# Edits to a minibinder against a bacterial DUF433 domain-containing protein

Target, a bacterial DUF433 domain-containing protein: MIAETLVETPVATGIVRRTDRGLCVANTRISLYLIMDYLKAGWTPQLIRHWLGLSEEEMSAVTNYISAHQSEFEAEYAEVVKKNEEREKFYRERARAVQTSTVKPNLAPEQAIALARLQALKRTGKY

Starting binder: SPFYDLLRFLAKKVGYPGPYRFLMKMYAEGKSPEEIVIILALMLEDAKEEGVDEEVIKEAEEKLMAFIKELLENQ

In silico complex, binder last:
Amino acid sequence: MIAETLVETPVATGIVRRTDRGLCVANTRISLYLIMDYLKAGWTPQLIRHWLGLSEEEMSAVTNYISAHQSEFEAEYAEVVKKNEEREKFYRERARAVQTSTVKPNLAPEQAIALARLQALKRTGKY
Amino acid sequence: SPFYDLLRFLAKKVGYPGPYRFLMKMYAEGKSPEEIVIILALMLEDAKEEGVDEEVIKEAEEKLMAFIKELLENQ
């Protein structure tokens, strides 16, 4: 994307806001919205932390931020969810184009061959 | 499992706000593994365009290949 400009601002201990990604754990590429997806799915903070490789301090920073800014964060999260739903639809449309051989993804040769084998198995109904 | 290894890796190293829950749901329901592979490949294309480190992309591609091999071997 854009690499010319520093595009993050600290907003709390361990939390930064990035122009293109919103709220993220500092020094990682992990957004608070991704963490919220897991929280809403019923995952405990301990499970999320283990899954994503976050420290106790990083996870505490996230939960403290959300608690302290709950109304504002929920509003941002709702907007992110809408964007993600549009993105999911777009990925499914792009995948359909690949499945119909209209578009080929940019894959390494080994991966392209392996995908072609999966597509052949699908045509025979094997999976 | 190779699928969950790849998804965890992408969530951590790429951090793309993509369809992780959607893909997990499709996989858990046993739906359309070919579609899952295609979507993952498209996510890697997008990550390359966003400037994700080439080394991270290569590792993700290796994990994707491991997933595809598992699917092919279980047939």
């Amino acid at each position: 994307m854009i690499a010319e400009t520093l595009v993050e601002t600290p907003v709390a201990t361990g939390i930064v806001r990035r122009t293109d990604r919103g709220l993220c754990v500092a020094n990682t590429r992990i957004s608070l919205y991704l963490i919220m997806d897991y929280l809403k799915a019923g995952w405990t903070p301990q499970l999320i932390r283990h899954w994503l490789g976050l420290s106790e301090e990083e996870m505490s920073a996230v939960t403290n931020y959300i608690s302290a800014h709950q109304s504002e964060f929920e509003a941002e999260y709702a907007e992110v969810v809408k964007k993600n739903e549009e993105r999911e639809k777009f990925y499914r449309e792009r995948a359909r184009a690949v499945q119909t051989s209209t578009v080929k993804p940019n894959l390494a040769p080994e991966q392209a061959i392996a995908l072609a084998r999966l597509q052949a198995l699908k045509r025979t109904g094997k999976y | 499992s190779p699928f969950y290894d790849l998804l965890r890796f992408l969530a951590k190293k790429v951090g793309y706000p993509g369809p992780y829950r959607f893909l997990m749901k499709m996989y858990a329901e046993g739906k359309s593994p070919e579609e899952i592979v295609i979507i993952l490949a498209l996510m890697l294309e997008d990550a390359k365009e966003e400037g994700v480190d080439e080394e991270v992309i290569k590792e993700a591609e290796e994990k994707l290949m491991a997933f595809i091999k598992e699917l092919l071997e279980n047939q």

All structures and binding effects described here are computed, not measured.

## P19I+E61N

In the starting binder, loop residue Pro19 rests against target Tyr91, and Glu61 in helix 4 makes a backbone hydrogen bond to target Gln111. Predicted binding is improved, and this variant becomes the template. Ile19 keeps the Tyr91 contact, while Asn61 hydrogen-bonds to Gln111. A branched hydrocarbon may suit the aromatic ring, and a neutral amide the glutamine, but their contributions cannot be separated.

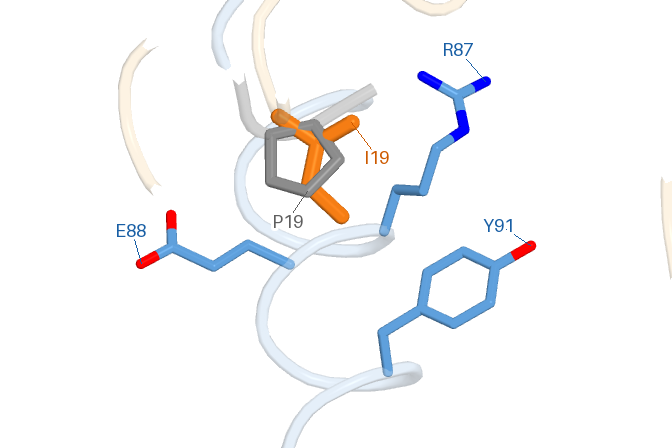
P19I near target Arg87, Glu88 and Tyr91, with the old side chain gray, the new one orange and target residues blue. In every panel, a dashed line is a polar contact in that particular model; the text follows the consensus of the predictions, so the two can differ.

## I38L+L72E+Q75E

Ile38 in helix 3 sits among target Ala95, Val98, Gln99 and Leu115. Near the binder's C-terminus, Leu72 contacts target Arg117 and Leu118, and Gln75 contacts Leu121. The edits are predicted to diminish binding. Leu38 keeps the same partners and Glu72 forms a salt bridge with Arg117, but the two glutamates give up Leu118 and Leu121. The new charge pair probably does not repay the lost nonpolar contact.

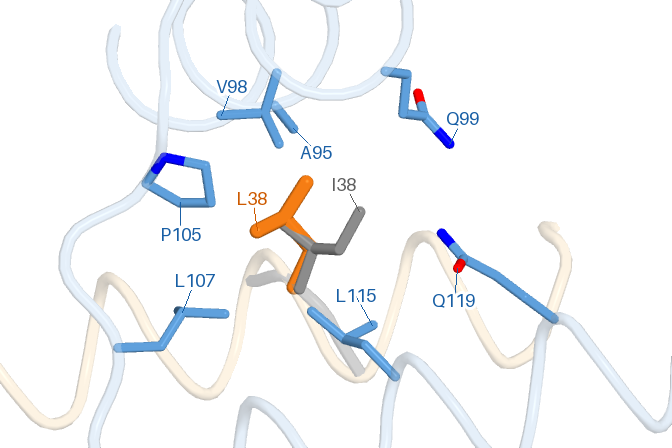
I38L among target Ala95, Val98, Gln99 and Leu115.

## I19N+M43I+L64S+L71V

Binder Ile19 and Met43 both meet target Tyr91, Leu64 grazes target Gln111, and Leu71 lies against target Leu118. Predicted binding is reduced. Ile43 and Val71 retain those partners, but Asn19 leaves Tyr91 and Ser64 makes no stable contact. Trading hydrophobic groups for small polar ones is a plausible cause.

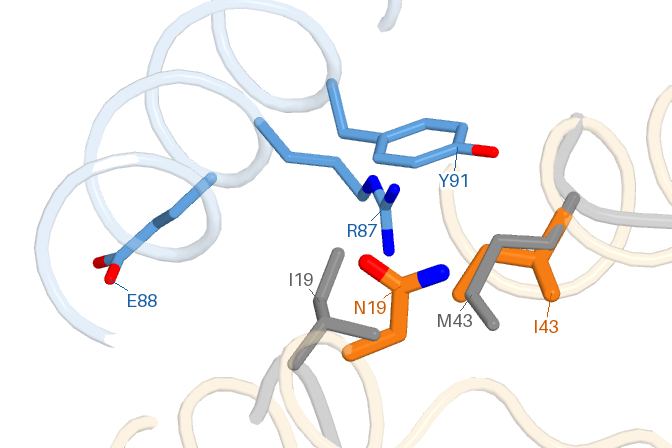
I19N and M43I near target Arg87, Glu88 and Tyr91.

## K13L+V14A+P17R

The backbones of binder Lys13 and Val14 hydrogen-bond to target Arg29 and Arg21, respectively. Loop residue Pro17 touches target Leu34 and bonds through its backbone to Asn84. This variant has reduced predicted binding. All three bonds disappear, and Arg17 turns to target Tyr33, suggesting that the original side chains help position the backbone.

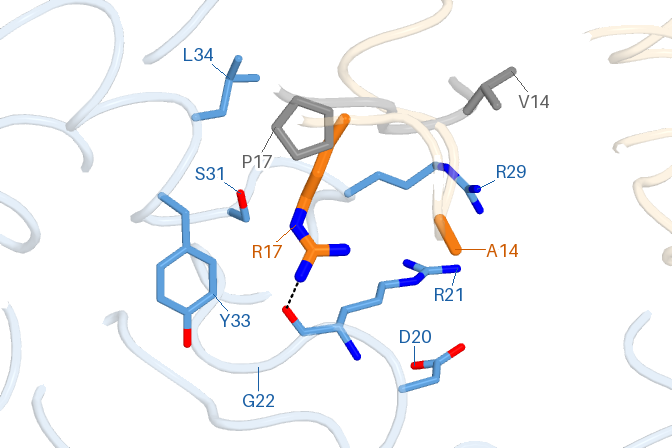
P17R and V14A near target Arg21, Arg29, Tyr33 and Leu34.

## Y4L+I19L+L42A+N74S

Binder Tyr4 contacts target Trp51, Ile19 meets target Tyr91, and Leu42 in helix 3 lies across Tyr91 and Arg94. Asn74 has no regular partner. Together the edits are predicted to diminish binding. Leu4 stays on Trp51, but Leu19 only brushes Tyr91, and Ala42 offers its partners just a methyl group. Thinner coverage of Tyr91 may be responsible.

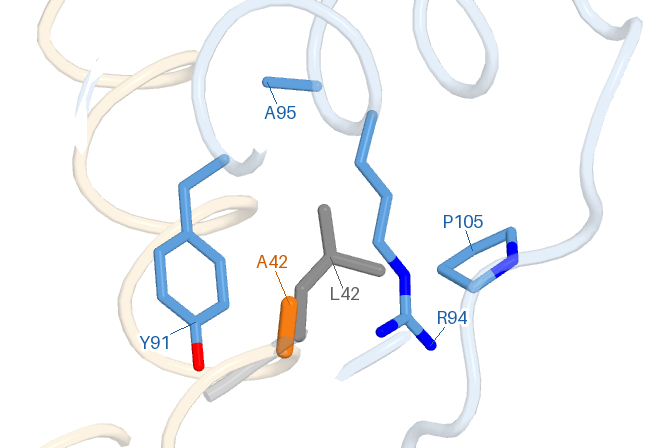
L42A beside target Tyr91, Arg94 and Ala95.

## L72G+N74F+Q75N

These edits change the binder's tail, where Leu72 meets target Arg117 and Leu118, Gln75 meets target Leu121, and Asn74 is unengaged. Predicted binding is reduced. Gly72 loses both partners, Phe74 finds none, and Asn75 moves to target Lys126 and Tyr127. Glycine removes hydrophobic surface and may also loosen helix 4.

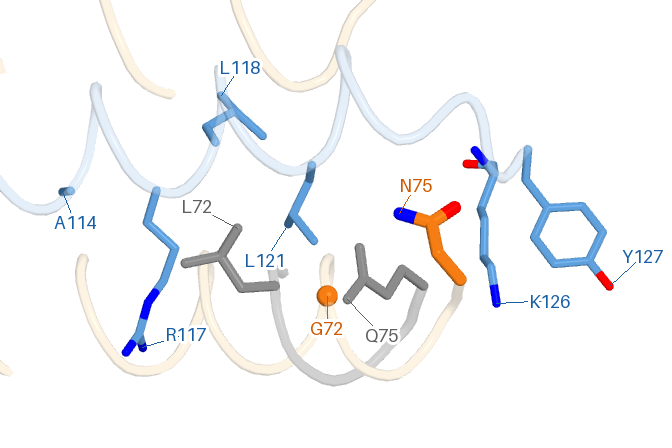
L72G and Q75N near target Arg117, Leu118, Leu121, Lys126 and Tyr127.

## K13D+Y16N

Binder Lys13 makes a backbone bond to target Arg29, and loop residue Tyr16 lightly touches target Tyr91. The pair is predicted to diminish binding. Asp13 preserves the bond but gains no salt bridge, while Asn16 grazes target Arg87. These small contact changes do not explain the result.

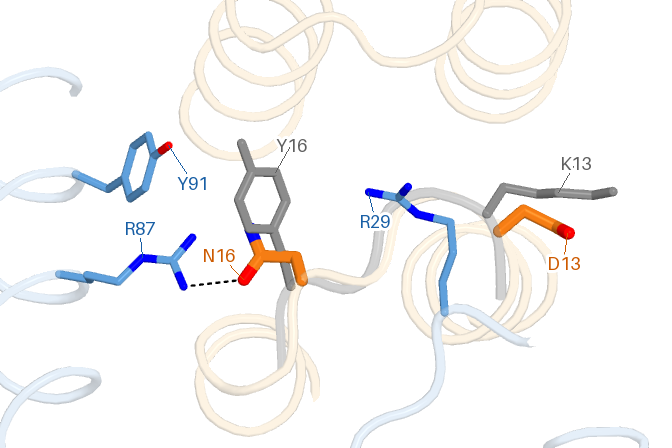
K13D and Y16N near target Arg29, Arg87 and Tyr91.

## R8L+F22K+I38R+L71F

Binder Arg8 lies against target Trp51, Phe22 against target Glu88 and Arg92, Ile38 in the target's Ala95/Val98/Leu115 pocket, and Leu71 against target Leu118. Predicted binding is sharply reduced. The complex cannot be modelled reliably, so new contacts are unknown. Burying arginine in a mostly nonpolar pocket is a likely cost, though any of the edits could contribute.

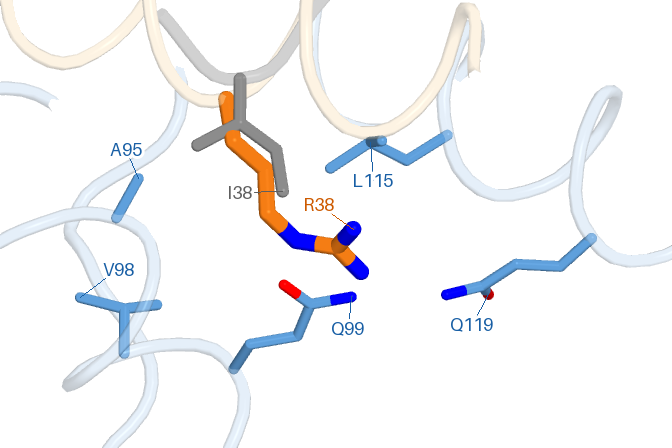
I38R with target Ala95, Val98, Gln99, Leu115 and Gln119.

## I38V+L42E+L64I

Binder Ile38 reaches from target Ala95 to Leu115, Leu42 covers target Tyr91 and Arg94, and Leu64 skims target Gln111. The edits are predicted to diminish binding greatly. The shorter Val38 loses Gln99 and Leu115, and Ile64 has no lasting contact. Glu42 pairs with Arg94 but puts a charge beside the Tyr91 ring, while binder Glu34 loses its links to target Gln99 and Lys122. Helix 3 probably fits less snugly.

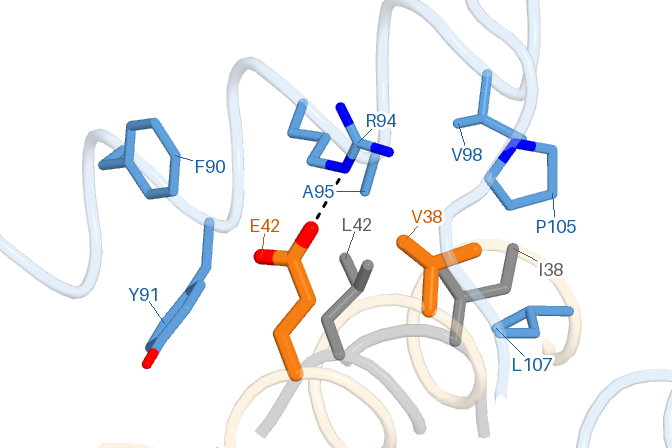
I38V and L42E near target Tyr91, Arg94, Ala95 and Val98.

## R8Y+E34Q+E35F

Binder Arg8 contacts target Trp51. In helix 3, Glu34 hydrogen-bonds to target Gln99 and Gln119 and pairs with Lys122, while Glu35 pairs with target Arg92. Predicted binding is reduced. Tyr8 and Phe35 gain nonpolar contacts, but both salt bridges and the Glu34 hydrogen bonds vanish. This basic stretch of the target appears to prefer acidic partners.

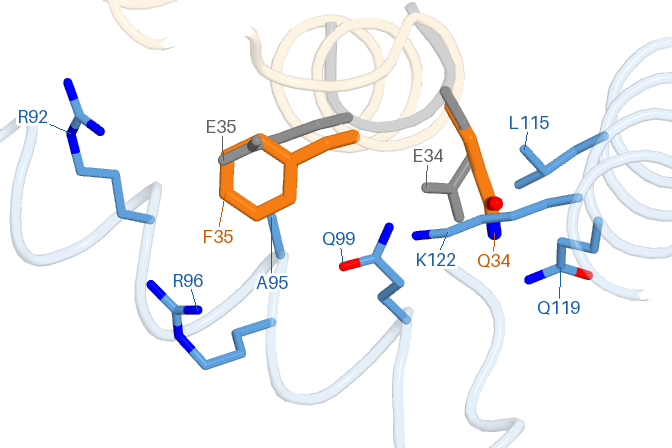
E34Q and E35F near target Arg92, Gln99, Gln119 and Lys122.

## Y4D+Y16N+M24H+E45Q

Binder Tyr4 contacts target Trp51, Tyr16 grazes target Tyr91, Met24 in helix 2 touches target Trp43, and Glu45 meets target Asn106. This combination is predicted to boost binding and becomes the template. His24 nestles among target Tyr38, Trp43 and Trp51 and hydrogen-bonds to Tyr38, as a polar ring is well suited to do. Gln45 bonds to the Asn106 backbone, while Asp4 and Asn16 make only light contact. The new bonds may drive the gain; Y16N also appeared in a variant with reduced predicted binding, so its own effect is unclear.

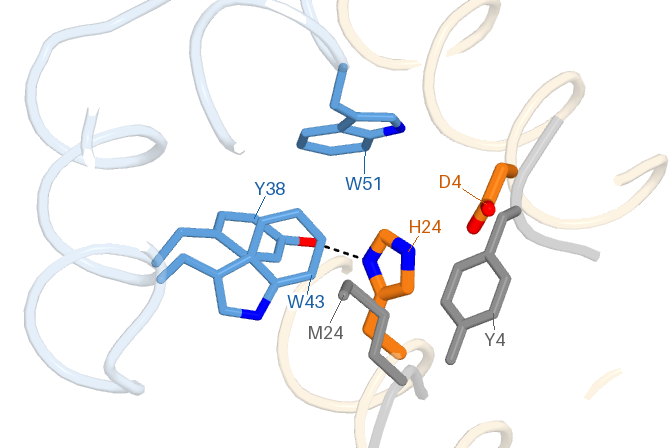
M24H and Y4D near target Tyr38, Trp43 and Trp51.

## R21H+V37A

Binder Arg21 in helix 2 lies along target Asp37, Tyr38 and Ala41, and Val37 in helix 3 touches target Leu118. Predicted binding is essentially unchanged, and the template is retained. His21 keeps Asp37 and Tyr38, whereas Ala37 only brushes Leu115 and Leu118. New contacts elsewhere, including binder Leu7 with target Trp51, may offset the losses.

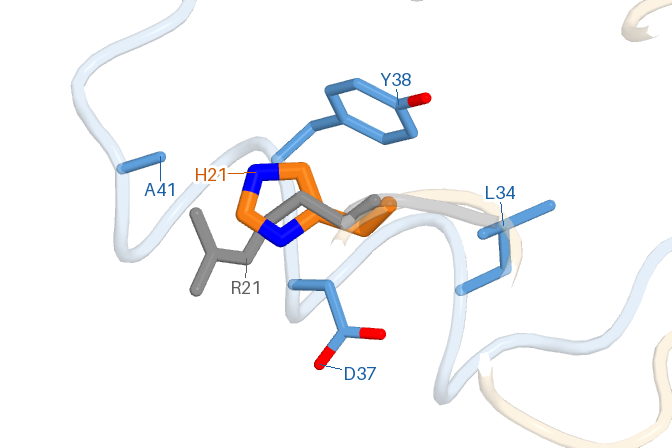
R21H near target Leu34, Asp37, Tyr38 and Ala41.

## R21H+N61F+K69T+L72K

R21H, at the target's Asp37/Tyr38 patch, now accompanies three helix 4 edits. Binder Asn61 bonds through its backbone to target Gln111, Lys69 grazes target Glu110, and Leu72 contacts target Ala114, Arg117 and Leu118. Predicted binding is greatly reduced. The binder shifts, Phe61 loses the hydrogen bond, and Lys72 moves to target Leu121. Because R21H was tolerated alongside V37A, the helix 4 edits are the likelier cause.

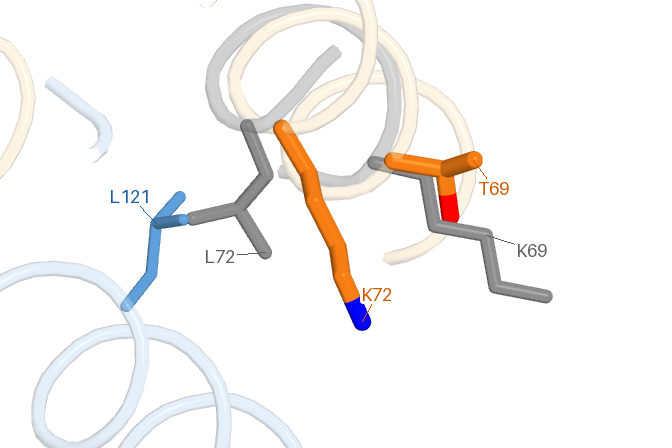
L72K and K69T with target Leu121, showing the old binder overlaid on the new pose.

## V14W+E35L+M65T+I68W

Binder Val14 skims target Arg21 and Arg29, and Glu35 pairs with target Arg92. In helix 4, Met65 contacts target Glu110, Gln111 and Ala114, and Ile68 contacts Ala114 and Leu118. The variant is predicted to diminish binding. Trp14 gains a backbone bond to Arg21, but Leu35 forfeits the salt bridge, Thr65 keeps only faint contact, and Trp68 trades Leu118 for Gln111 and Leu115. Both the lost charge pair and the altered helix packing may matter.

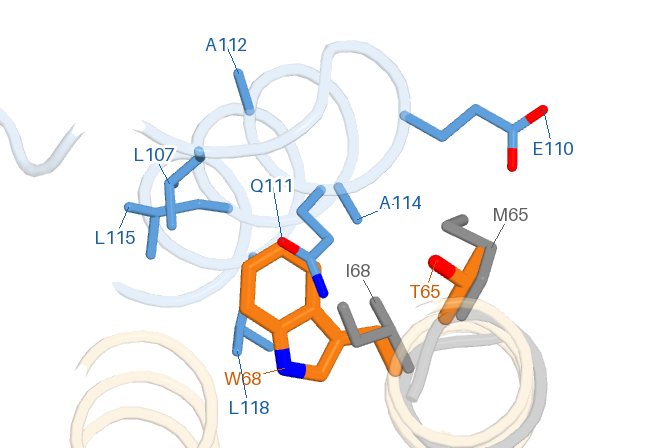
I68W and M65T near target Glu110, Gln111, Ala114, Leu115 and Leu118.

## R8V+I39R+L72F

Binder Arg8 hydrogen-bonds to the backbone of target Trp51, Ile39 contacts target Tyr91, and Leu72 meets target Ala114, Arg117 and Leu118. A large reduction in binding is predicted. Phe72 adds target Leu121, but Val8 loses the hydrogen bond. Arg39 leaves Tyr91 and pairs with target Glu88 while approaching Arg92, where repulsion between like charges may add to the cost.

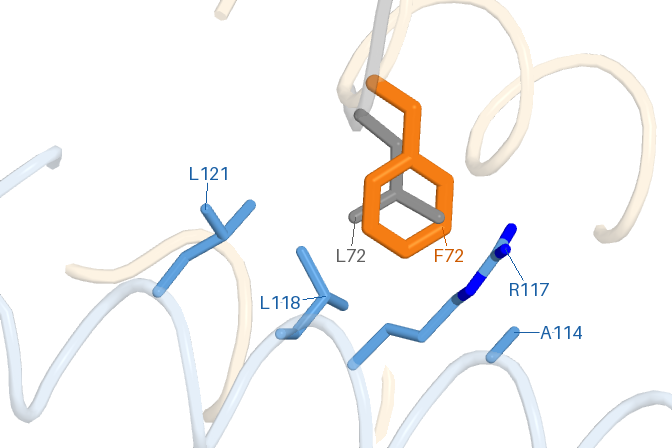
L72F near target Ala114, Arg117, Leu118 and Leu121.

## K12L+K13D+L42Q

Binder Lys12 lightly touches target Arg29, Ile30 and Leu52, Lys13 bonds through its backbone to Arg29, and Leu42 covers target Tyr91 and Arg94. Predicted binding is strongly reduced. Leu12 settles against Ile30, while Asp13 and Gln42 keep the existing partners. As with alanine and glutamate, glutamine at 42 may supply too little nonpolar surface, although K13D is also a suspect.

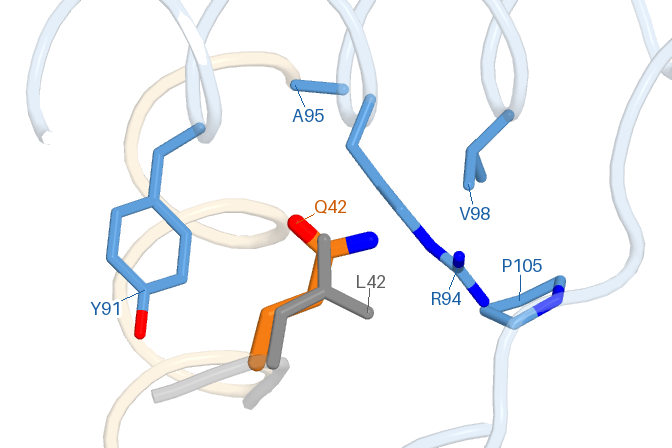
L42Q beside target Tyr91, Arg94, Ala95 and Val98.

## A11F+S32D+L64W

Ala11 in binder helix 1 only just reaches a target patch that includes Leu34 and Leu52. Loop residue Ser32 has no stable partner, and Leu64 skims target Gln111. The edits are predicted to boost binding, and the variant becomes the template. Phe11 fits against target Leu34, Trp51 and Leu52, Asp32 hydrogen-bonds to target Gln99 and pairs with Lys122, and Trp64 rests on Gln111. Each turns a weak or absent contact into a complementary one, so all three may contribute.

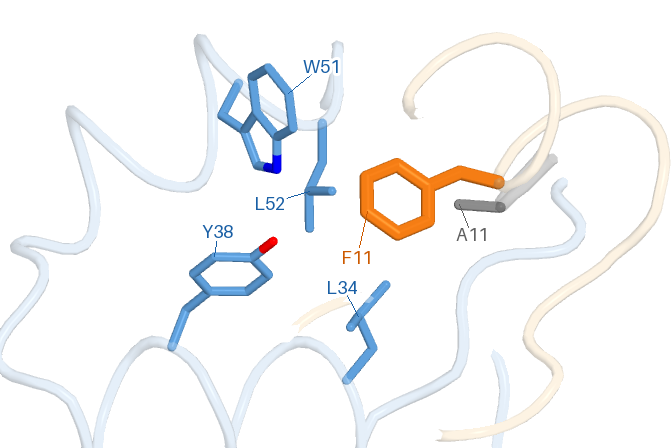
A11F among target Leu34, Tyr38, Trp51 and Leu52.

## K12D+L72I

Binder Lys12 grazes target Arg29 and Leu52, and Leu72 contacts target Arg117 and Leu118. Predicted binding is reduced. Asp12 gains a backbone bond to Arg29, and Ile72 adds target Ala114 and Leu121, so the edited sites offer no clear explanation. The cost may lie in the binder loop, where Asn16 and Pro17 lose hydrogen bonds to target Ser31 and Arg87.

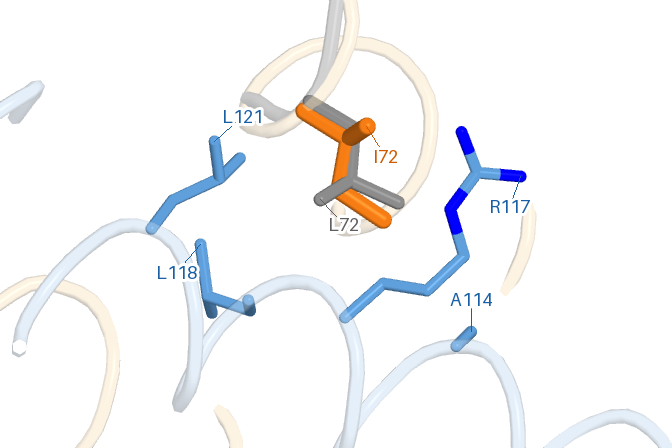
L72I near target Ala114, Arg117, Leu118 and Leu121.

## K13I+F22Y+E34D+Q75H

Binder Lys13 brushes target Arg29, Phe22 meets target Glu88 and Arg92, Glu34 links target Gln99, Gln119 and Lys122, and Gln75 touches target Leu121. This set is predicted to diminish binding. Ile13 and Tyr22 gain hydrogen bonds, and His75 moves to target Tyr127. Asp34 keeps the salt bridge but, perhaps because it is shorter, loses the Gln119 bond. Lost binder loop bonds to target Ser31 and Asn84 may also count.

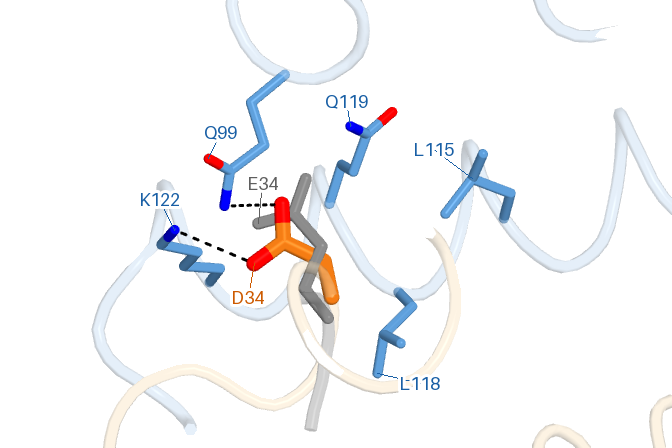
E34D near target Gln99, Leu118, Gln119 and Lys122.

## Final design and target preferences

The best design carries Y4D+A11F+Y16N+P19I+M24H+S32D+E45Q+E61N+L64W. Its interface is confidently modelled, and its predicted binding is greatly improved over the start.

Final binder: SPFDDLLRFLFKKVGNPGIYRFLHKMYAEGKDPEEIVIILALMLQDAKEEGVDEEVIKEANEKWMAFIKELLENQ

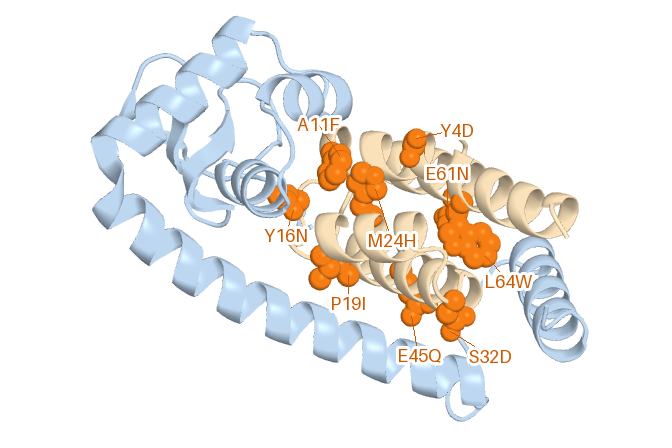
The final complex, with the target pale blue, the binder pale orange and side chains that differ from the start as orange spheres.

Because edits were always combined, preferences at single positions are inferences. The predictions favor a hydrophobic center: binder Ile38 in the target's Ala95/Val98/Leu115 pocket, and Ile19, Ile39, Leu42 and Met43 around target Tyr91. In binder helix 4, they favor Met65, Ile68, Leu71 and Leu72 along the target's Ala114/Leu118 face, with Asn61 and Trp64 at Gln111. Rings suit the patch around target Trp51, with binder Phe11 toward Leu34 and Leu52, and His24 bonding to Tyr38.

Around this core, the predictions favor acids facing the target's basic residues: binder Asp32 and Glu34 at Lys122, Glu35 at Arg92, and Asp46 at Arg94. They disfavor shrinking or charging the hydrophobic center, removing those acids, and disturbing the hydrogen bonds of the loop after binder helix 1. Every variant replacing binder Leu72 has reduced predicted binding, even those with a hydrophobic substitute that reaches more of the target.